The target is a bacterial nucleotidyltransferase.

Target sequence: MAAKIPFDIPRDKIVEFCKRNHIRKLSLFGSVLRRDFGPDSDVDLLVEFDPNHIPGLIRLAGMEIELSEIVGRKVDLRTPQDLSRYFRQEVLDSAVVQYAEDGPRRPSTIGSRA

Starting minibinder sequence: QFKHFFSYLKSIKNNKKRSKAVKRFAELLLNTDDAFDMNYDEFVRIMEEVDEEENEEERELIRRLYRLFKRFLRFILLRRRRRRQ

Structure prediction before any mutation:
């Protein structure tokens, strides 16, 4: 188990959402991966869009609302450009992938491998 | 709730120590009708202007303003949904 979060995320709804919104990758990061995550914590999601389907800001905010409904918690949707350069690469390296459209090239998913 | 955010934007707009790009971004966000129409590519272009002219501190400020503005947009959208019901 790479990461343990205190709630279930509906994978089928996440996959449907990502496909509908042209998302290439959606990952968990931030406090949800750490022990300081609590019942009132926002869920930080890192999103990477298809460069041919970049949304506007109002649409991006709408995606946050819908994802919050799917996840059952307030979602803060961030892009790599939103991350500070001082820790951007660390976040990208440690984020826990929830959806990725390109399966053949990504590392193996979560599993029972020791 | 957002009165403090808009006061903060005004303080940044009027701060002589801030770069032109940061002040222009604050001004854009103060004109919310124009900001509602801003797409993500325009935000990226503003961020890239800071990269070419400003230090990372100024980029972080723009990122923070953008995150706060996104919270404002979310608040507005939720209010719109309640009115349409």
């Amino acid at each position: 188990m790479a990461a343990k979060i205190p709630f279930d995320i509906p994978r089928d709804k996440i996959v449907e959402f990502c496909k509908r919104n042209h998302i290439r990758k959606l990952s968990l990061f931030g406090s949800v991966l750490r022990r300081d995550f609590g019942p009132d914590s926002d869920v930080d999601l890192l999103v990477e869009f298809d460069p041919n389907h970049i949304p506007g800001l109002i649409r991006l905010a709408g995606m946050e609302i819908e994802l919050s409904e799917i996840v059952g918690r307030k979602v803060d949707l961030r892009t790599p450009q939103d991350l500070s350069r001082y820790f951007r690469q660390e976040v990208l390296d440690s984020a826990v992938v929830q959806y990725a459209e390109d399966g053949p090239r990504r590392p193996s998913t979560i599993g029972s491998r020791a | 709730q957002f009165k403090h955010f808009f006061s903060y934007l005004k303080s940044i707009k009027n701060n002589k120590k801030r770069s032109k790009a940061v002040k222009r971004f604050a001004e854009l966000l103060l004109n919310t009708d124009d900001a509602f129409d801003m797409n993500y590519d325009e935000f990226v272009r503003i961020m890239e202007e800071v990269d070419e002219e400003e230090n990372e501190e100024e980029r972080e400020l723009i990122r923070r303003l953008y995150r706060l503005f996104k919270r404002f947009l979310r608040f507005i959208l939720l209010r719109r949904r309640r009115r349409r019901q």

Every structure and outcome described here is a computed prediction, and none comes from measurement.

The first step makes two replacements in the binder, V44N and L77W. V44, in helix 4, has no lasting contact with the target, while L77, in helix 5, lies against target I58, A61 and I65. Predicted affinity rises, and this design becomes the running best. N44 reaches target Q81, and W77 spreads over target I58, G62, I65 and E66, although binder E56 loses its salt bridge to target R85. Glycine leaves room on a helix surface, which plausibly suits the broad indole ring, but either replacement could account for the gain.

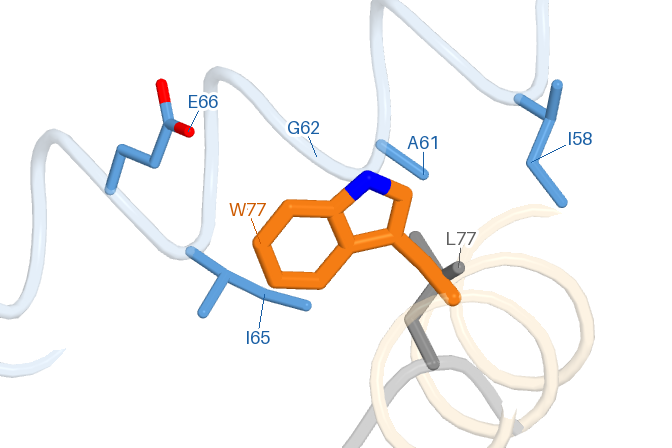
L77W beside target I58, A61, G62, I65 and E66, with the old side chain in gray, the new one in orange and the target's residues in blue. In every panel, a dashed line is a polar contact in that particular model; a bond that most other predictions lack is treated as absent in the text.

The next step pairs M47Q with L78I. Binder M47 makes no regular contact from helix 4, and L78 touches target I65 from helix 5. Predicted binding is essentially unchanged, so neither replacement is kept. Q47 only grazes target D82, and I78 still meets target I65, which apparently accepts either branched hydrocarbon as a neighbour.

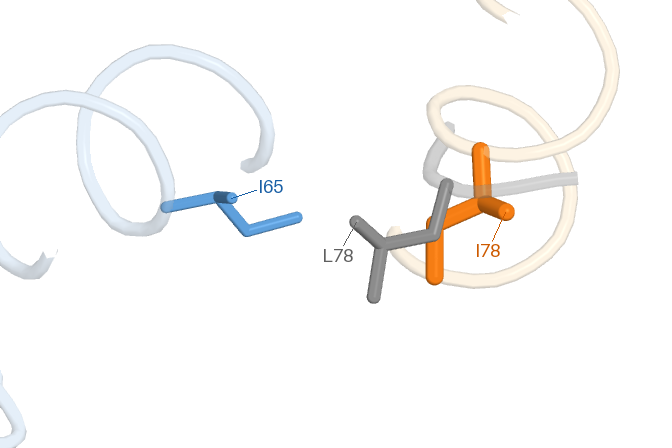
L78I next to target I65.

Y40R and L73I follow. Y40, in helix 4, rests on target I54, P55 and T79 and shares a backbone hydrogen bond with P55; L73, in helix 5, covers target L57 and I58. Predicted affinity falls sharply, and the pair is discarded. R40 hydrogen-bonds to target T79 but lacks the backbone bond, while I73 trades target L57 for A61. Binder M38 also loses its backbone bond to target L57. A charge beside nonpolar residues, or branching closer to the helix backbone, could each unsettle this region.

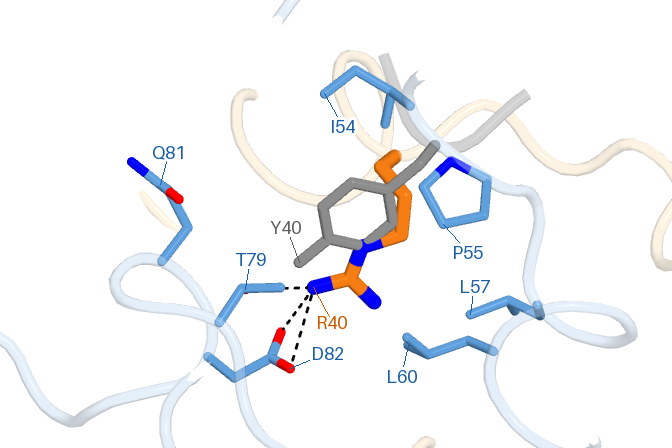
Y40R among target I54, P55, L57, L60, T79, Q81 and D82.

Another step combines D51E and K70M. D51, in helix 4, has a backbone hydrogen bond to target R85 and a salt bridge with target R88. K70, in helix 5, pairs with target E64 and D76 but also lies near the positive target R78. Predicted binding is improved, and both replacements enter the running best. E51 merely brushes target R85, whereas M70 settles on target L57 and A61, which binder F69 and R74, respectively, now touch too. Burying nonpolar surface and removing a repulsion may outweigh the lost salt bridges, though the two replacements are not tested apart.

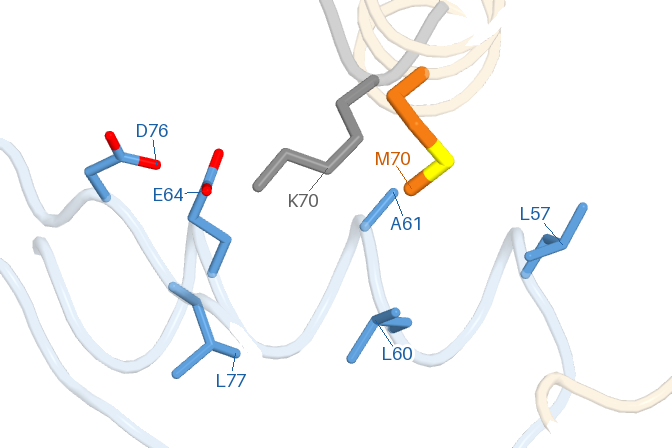
K70M with target L57, L60, A61, E64, D76 and L77.

N39P and Y40V alter the junction between a binder loop and helix 4. N39 touches target I54. Y40 now lies against target L60 and T79, hydrogen-bonds to target T79 and D82, and keeps its backbone bond to target P55. Predicted affinity rises, so both are carried forward. P39 makes only glancing contact, while V40 preserves the backbone bond and nestles among target P55, L57 and L60. Binder F36 gains a backbone bond to target I58, and binder N44 a hydrogen bond to target T79. Proline may stiffen the junction, and compact valine may fit this nonpolar patch better than tyrosine or arginine.

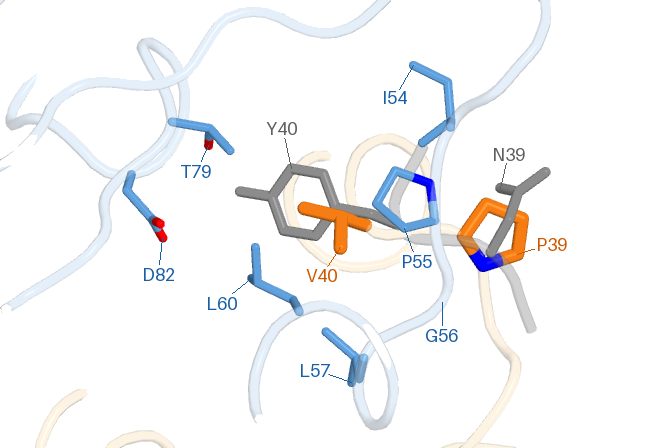
Y40V and N39P near target I54, P55, G56, L57, L60, T79 and D82.

In helix 5, the next replacements are F69I and M70Y. F69 skims target L57, and M70 sits against target L60 and A61. Predicted binding is reduced, and the running best stands. I69 has no persistent contact, while Y70 touches target A61 and hydrogen-bonds to target E64. The backbone bonds from binder F36 to target I58 and from binder M38 to target L57 disappear. A rigid ring in place of flexible methionine may shift the binder's seating, although the smaller residue at 69 could also contribute.

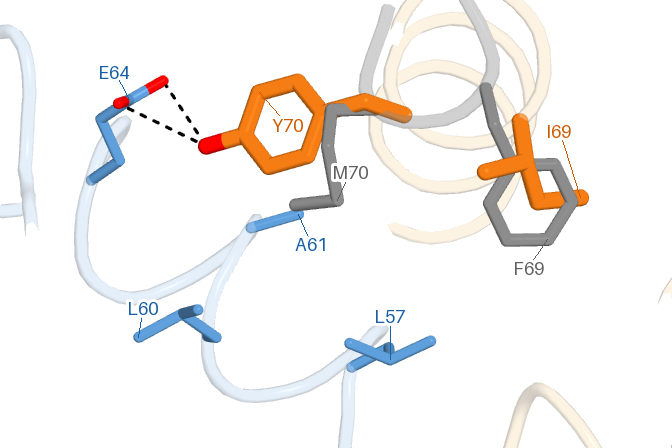
M70Y and F69I alongside target L57, L60, A61 and E64.

W77L, made alone, restores the starting leucine where tryptophan covers target I58, G62, I65 and E66. Predicted affinity falls, and tryptophan stays. L77 returns to target I58, A61 and I65, without reaching G62 or E66. Several contacts with target L57 are rearranged as well. This isolated replacement suggests that the wider reach of the indole is useful in the present design.

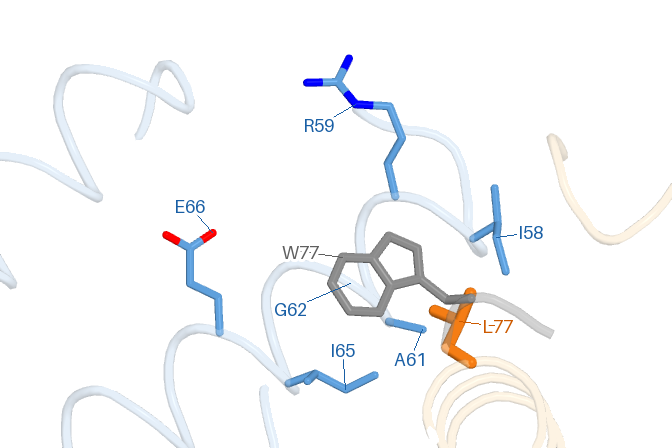
W77L against target I58, R59, A61, G62, I65 and E66.

D33E lengthens an acidic side chain in binder helix 3 that has no stable partner on the target. Predicted affinity stays about level, and the replacement is dropped. E33 finds no partner either, as might be expected when the same charge moves only a little.

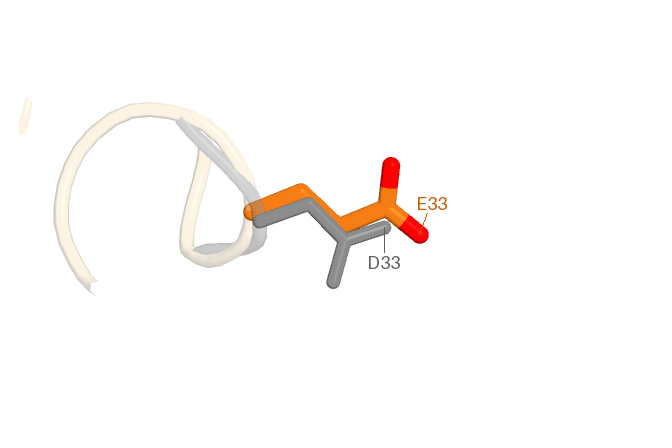
D33E, with no target residue near enough to be drawn.

F36M and L73R come next. F36, in helix 3, bonds through its backbone to those of target L57 and I58, the two residues that binder L73 also covers. The result is a large fall in predicted affinity, and neither is retained. M36 keeps only the bond to L57, although it still touches I58. R73 hydrogen-bonds to the backbone of target L57 and leaves target I58 for A61, and binder M38 loses its backbone bond. Placing a charge in this nonpolar seam is a likely cost, but it cannot be separated from the effect of F36M.

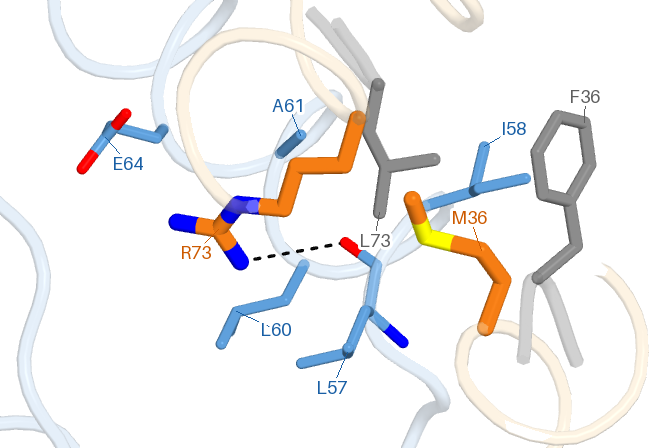
L73R and F36M around target L57, I58, L60, A61 and E64.

D41Q and E52A remove two negative charges from binder helix 4. D41 leans on target I54, and E52 forms a salt bridge with target R85. With predicted binding much the same, the running best is left as it is. Q41 maintains the contact with I54, and A52 scarcely reaches R85. The salt bridge seems to add little, as is common for ion pairs that compete with water.

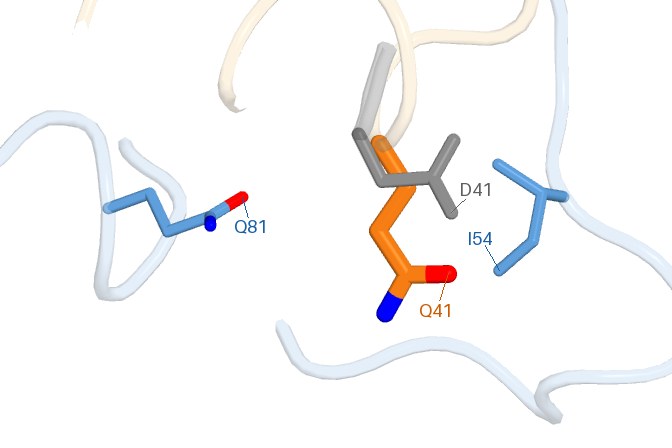
D41Q near target I54 and Q81.

M47L revisits a helix 4 position where methionine does not engage the target. Predicted binding is effectively unchanged, and methionine remains. Leucine makes no lasting contact either, which probably explains why the exchange matters so little.

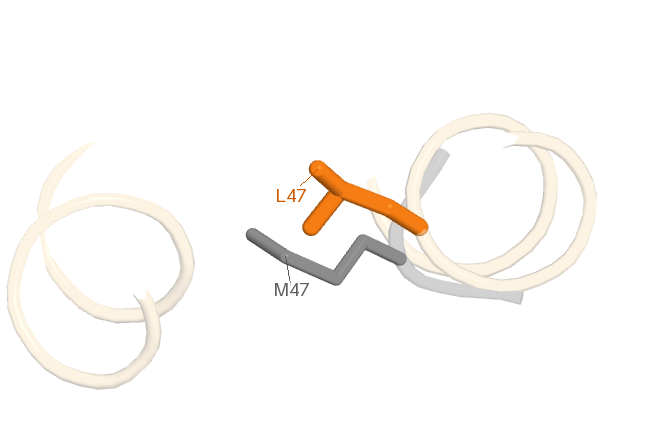
M47L, with no target residue within drawing range.

E52Y puts an aromatic ring in place of the binder glutamate that pairs with target R85. There is no clear shift in predicted affinity, and the replacement is not adopted. Y52 has no consistent contact, while binder Y66 gains a hydrogen bond to target D82. As with alanine at 52, the salt bridge appears dispensable.

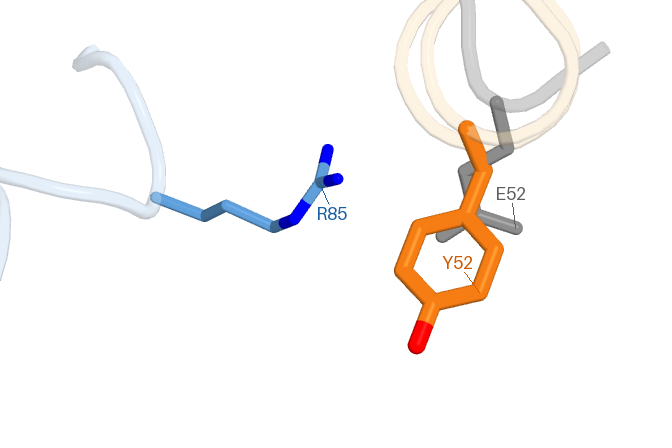
E52Y beside target R85.

The following step is F36E alone, at the helix 3 residue whose backbone bonds to target L57 and I58. Predicted binding is improved, and E36 joins the running best. It retains both bonds and also lies against I58, while binder M70 regains contact with target L57. Main-chain bonds do not require an aromatic side chain, and the added packing may help. No salt bridge appears, so the contacts do not explain any preference for a negative charge.

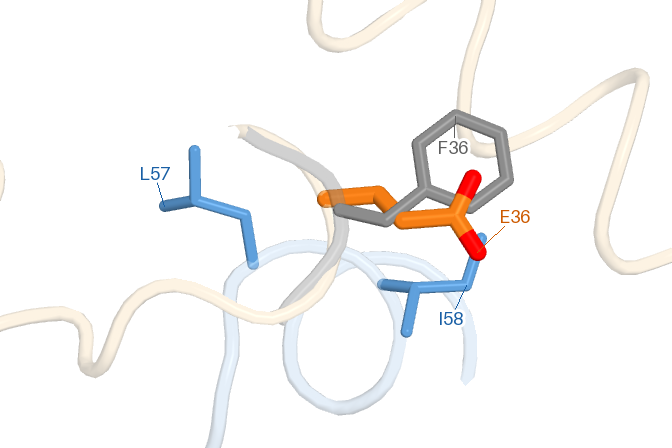
F36E next to target L57 and I58.

D41E and Y66L are then made together. D41 touches target I54, and Y66, in helix 5, rests against target D82. Predicted binding is greatly reduced, and both are set aside. E41 still meets I54, but L66 holds no contact; binder E36 loses both backbone bonds, and binder M70 slips off target L57. Since position 41 accepted glutamine earlier and keeps its contact here, the missing tyrosine is the likelier cause, though this step does not isolate it.

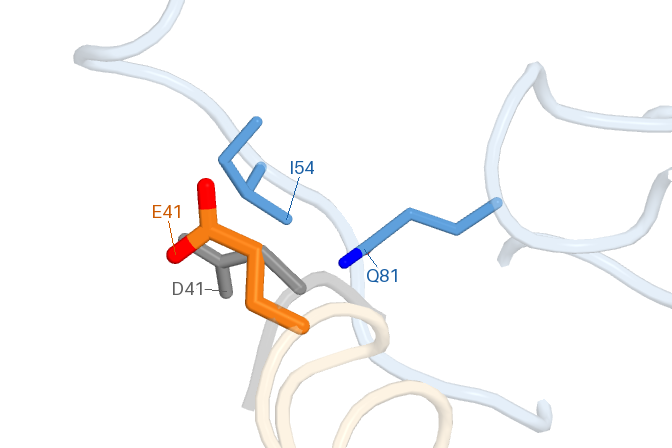
D41E with target I54 and Q81.

W77L is tried again, now with F43M. F43, in helix 4, touches target L57, and W77 spans target I58, G62, I65 and E66. Predicted affinity holds roughly steady, and the running best keeps both aromatic residues. M43 stays on target L57, and L77 again covers target I58, A61 and I65. Binder Y66 gains contact with target L57, and binder R63 bonds to the backbone of target L83 while nearing the like-charged target R88. F43M, or the E36 acquired in the meantime, may offset the earlier cost of leucine.

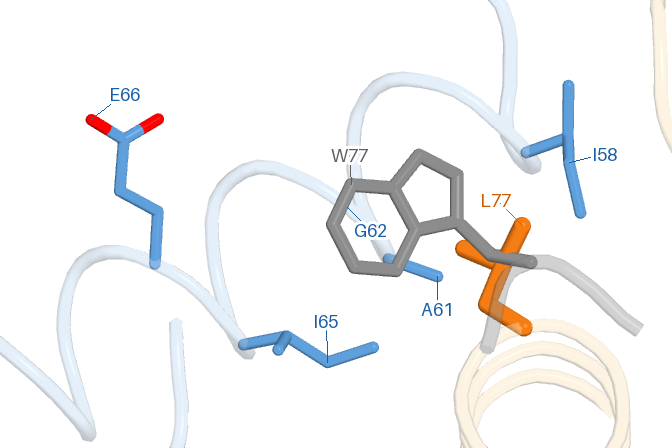
W77L among target I58, A61, G62, I65 and E66.

R18Y and M47L change a binder loop residue and a helix 4 residue, neither in sustained contact with the target. Predicted binding is about the same, so the pair is not carried forward. Binder E52 now touches target R85, and binder Y66 hydrogen-bonds to target D82. The new side chains themselves remain unengaged, probably the reason they have so little effect.

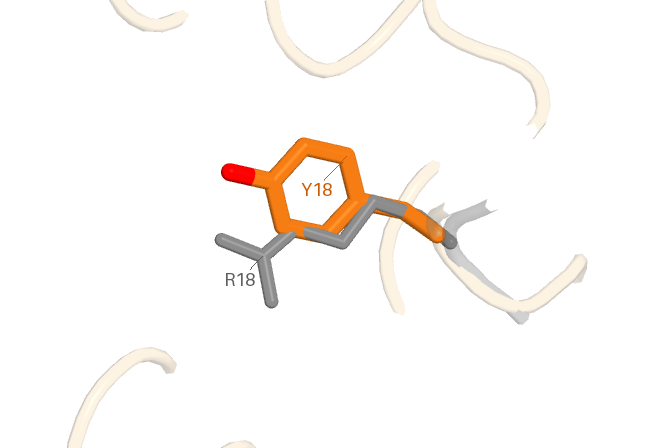
R18Y, with no target residue close enough to show.

R59V and L78M both fall in helix 5, where R59 has no settled contact and L78 meets target I65. The step leaves predicted affinity practically unchanged, and neither is kept. V59 remains free of the target, and M78 touches I65 as leucine and isoleucine do, suggesting a tolerant nonpolar contact. Binder E51 gains a backbone bond to target R85 and a salt bridge with target R88, while binder V40 loses contact with target L57.

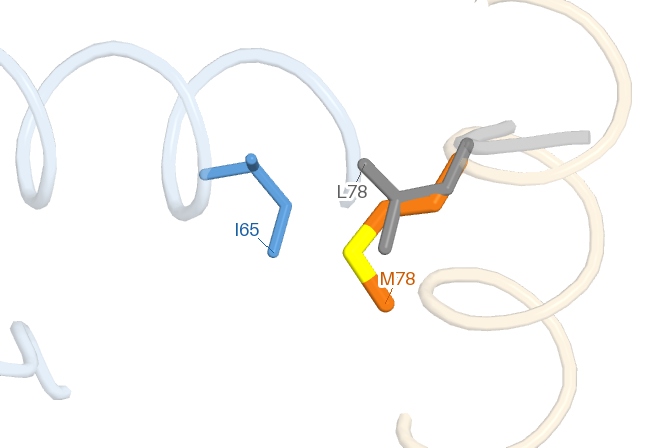
L78M beside target I65.

A further step joins E36R to L73Y. Binder E36 shares backbone bonds with target L57 and I58 and lies against the latter, while binder L73 covers both. Predicted affinity falls steeply, and the running best takes neither replacement. R36 has no lasting hold on the target; instead, binder D37 touches target G56 and hydrogen-bonds to the backbone of L57 and I58. Y73 still meets those two residues, but binder W77 loses contact with target I58. The reversed charge at 36 or the bulkier ring at 73 may displace the backbone pairing, and the new bonds from D37 apparently do not compensate.

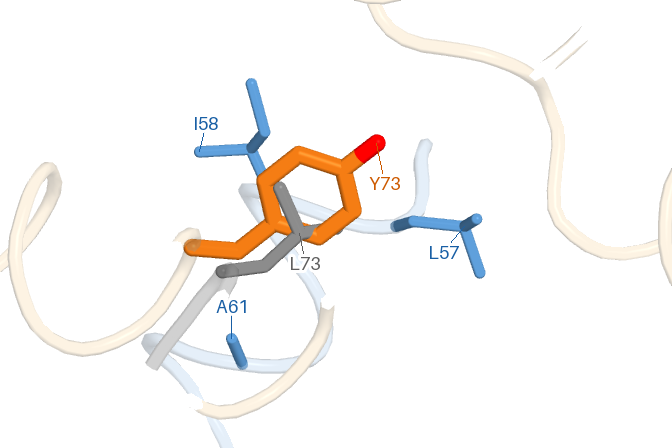
L73Y near target L57, I58 and A61.

The best design overall carries F36E, N39P, Y40V, V44N, D51E, K70M and L77W. Its predicted binding is greatly improved over the start, and its interface is modelled with confidence.

Final sequence: QFKHFFSYLKSIKNNKKRSKAVKRFAELLLNTDDAEDMPVDEFNRIMEEVEEEENEEERELIRRLYRLFMRFLRFIWLRRRRRRQ

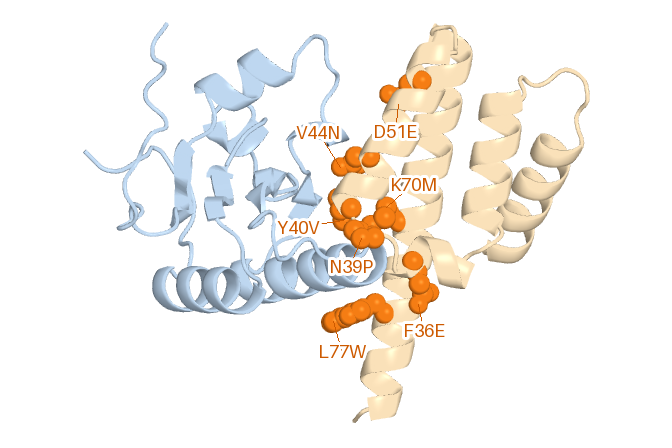
The whole final complex, with the target in pale blue, the binder in pale orange and the side chains that differ from the start as orange spheres.

The predictions favor a binder that pairs with the target's backbone at P55, L57 and I58 and covers the nonpolar surface running from L57 to I65. Binder positions 36, 38 and 40 supply the backbone bonds, and every large fall in predicted affinity comes with the loss of at least one of them. Glutamate is preferred to phenylalanine at 36, and proline at 39 with a compact valine at 40 is favored as a pair. Nearby, asparagine at 44 offers a polar partner to target T79 and Q81.

Along binder helix 5, the favored arrangement has tyrosine at 66 against target D82, flexible methionine at 70 over target L57 and A61, and leucine at 73 on target L57 and I58. Binder F43 and F69 help surround target L57. Tryptophan at 77 lies across target G62, although its advantage depends on the rest of the design. Position 78 accepts several aliphatic side chains, and binder R74 and R81, never varied, pair with target E64 and E69.

The predictions argue against replacing leucine at 73, or placing arginine at 36 or 40, leucine at 66 or tyrosine at 70, with the caution that each was tried alongside another replacement. They show little to gain from the changes tried at binder positions 18, 33, 47, 52 and 59, or from salt bridges to target R85 and R88.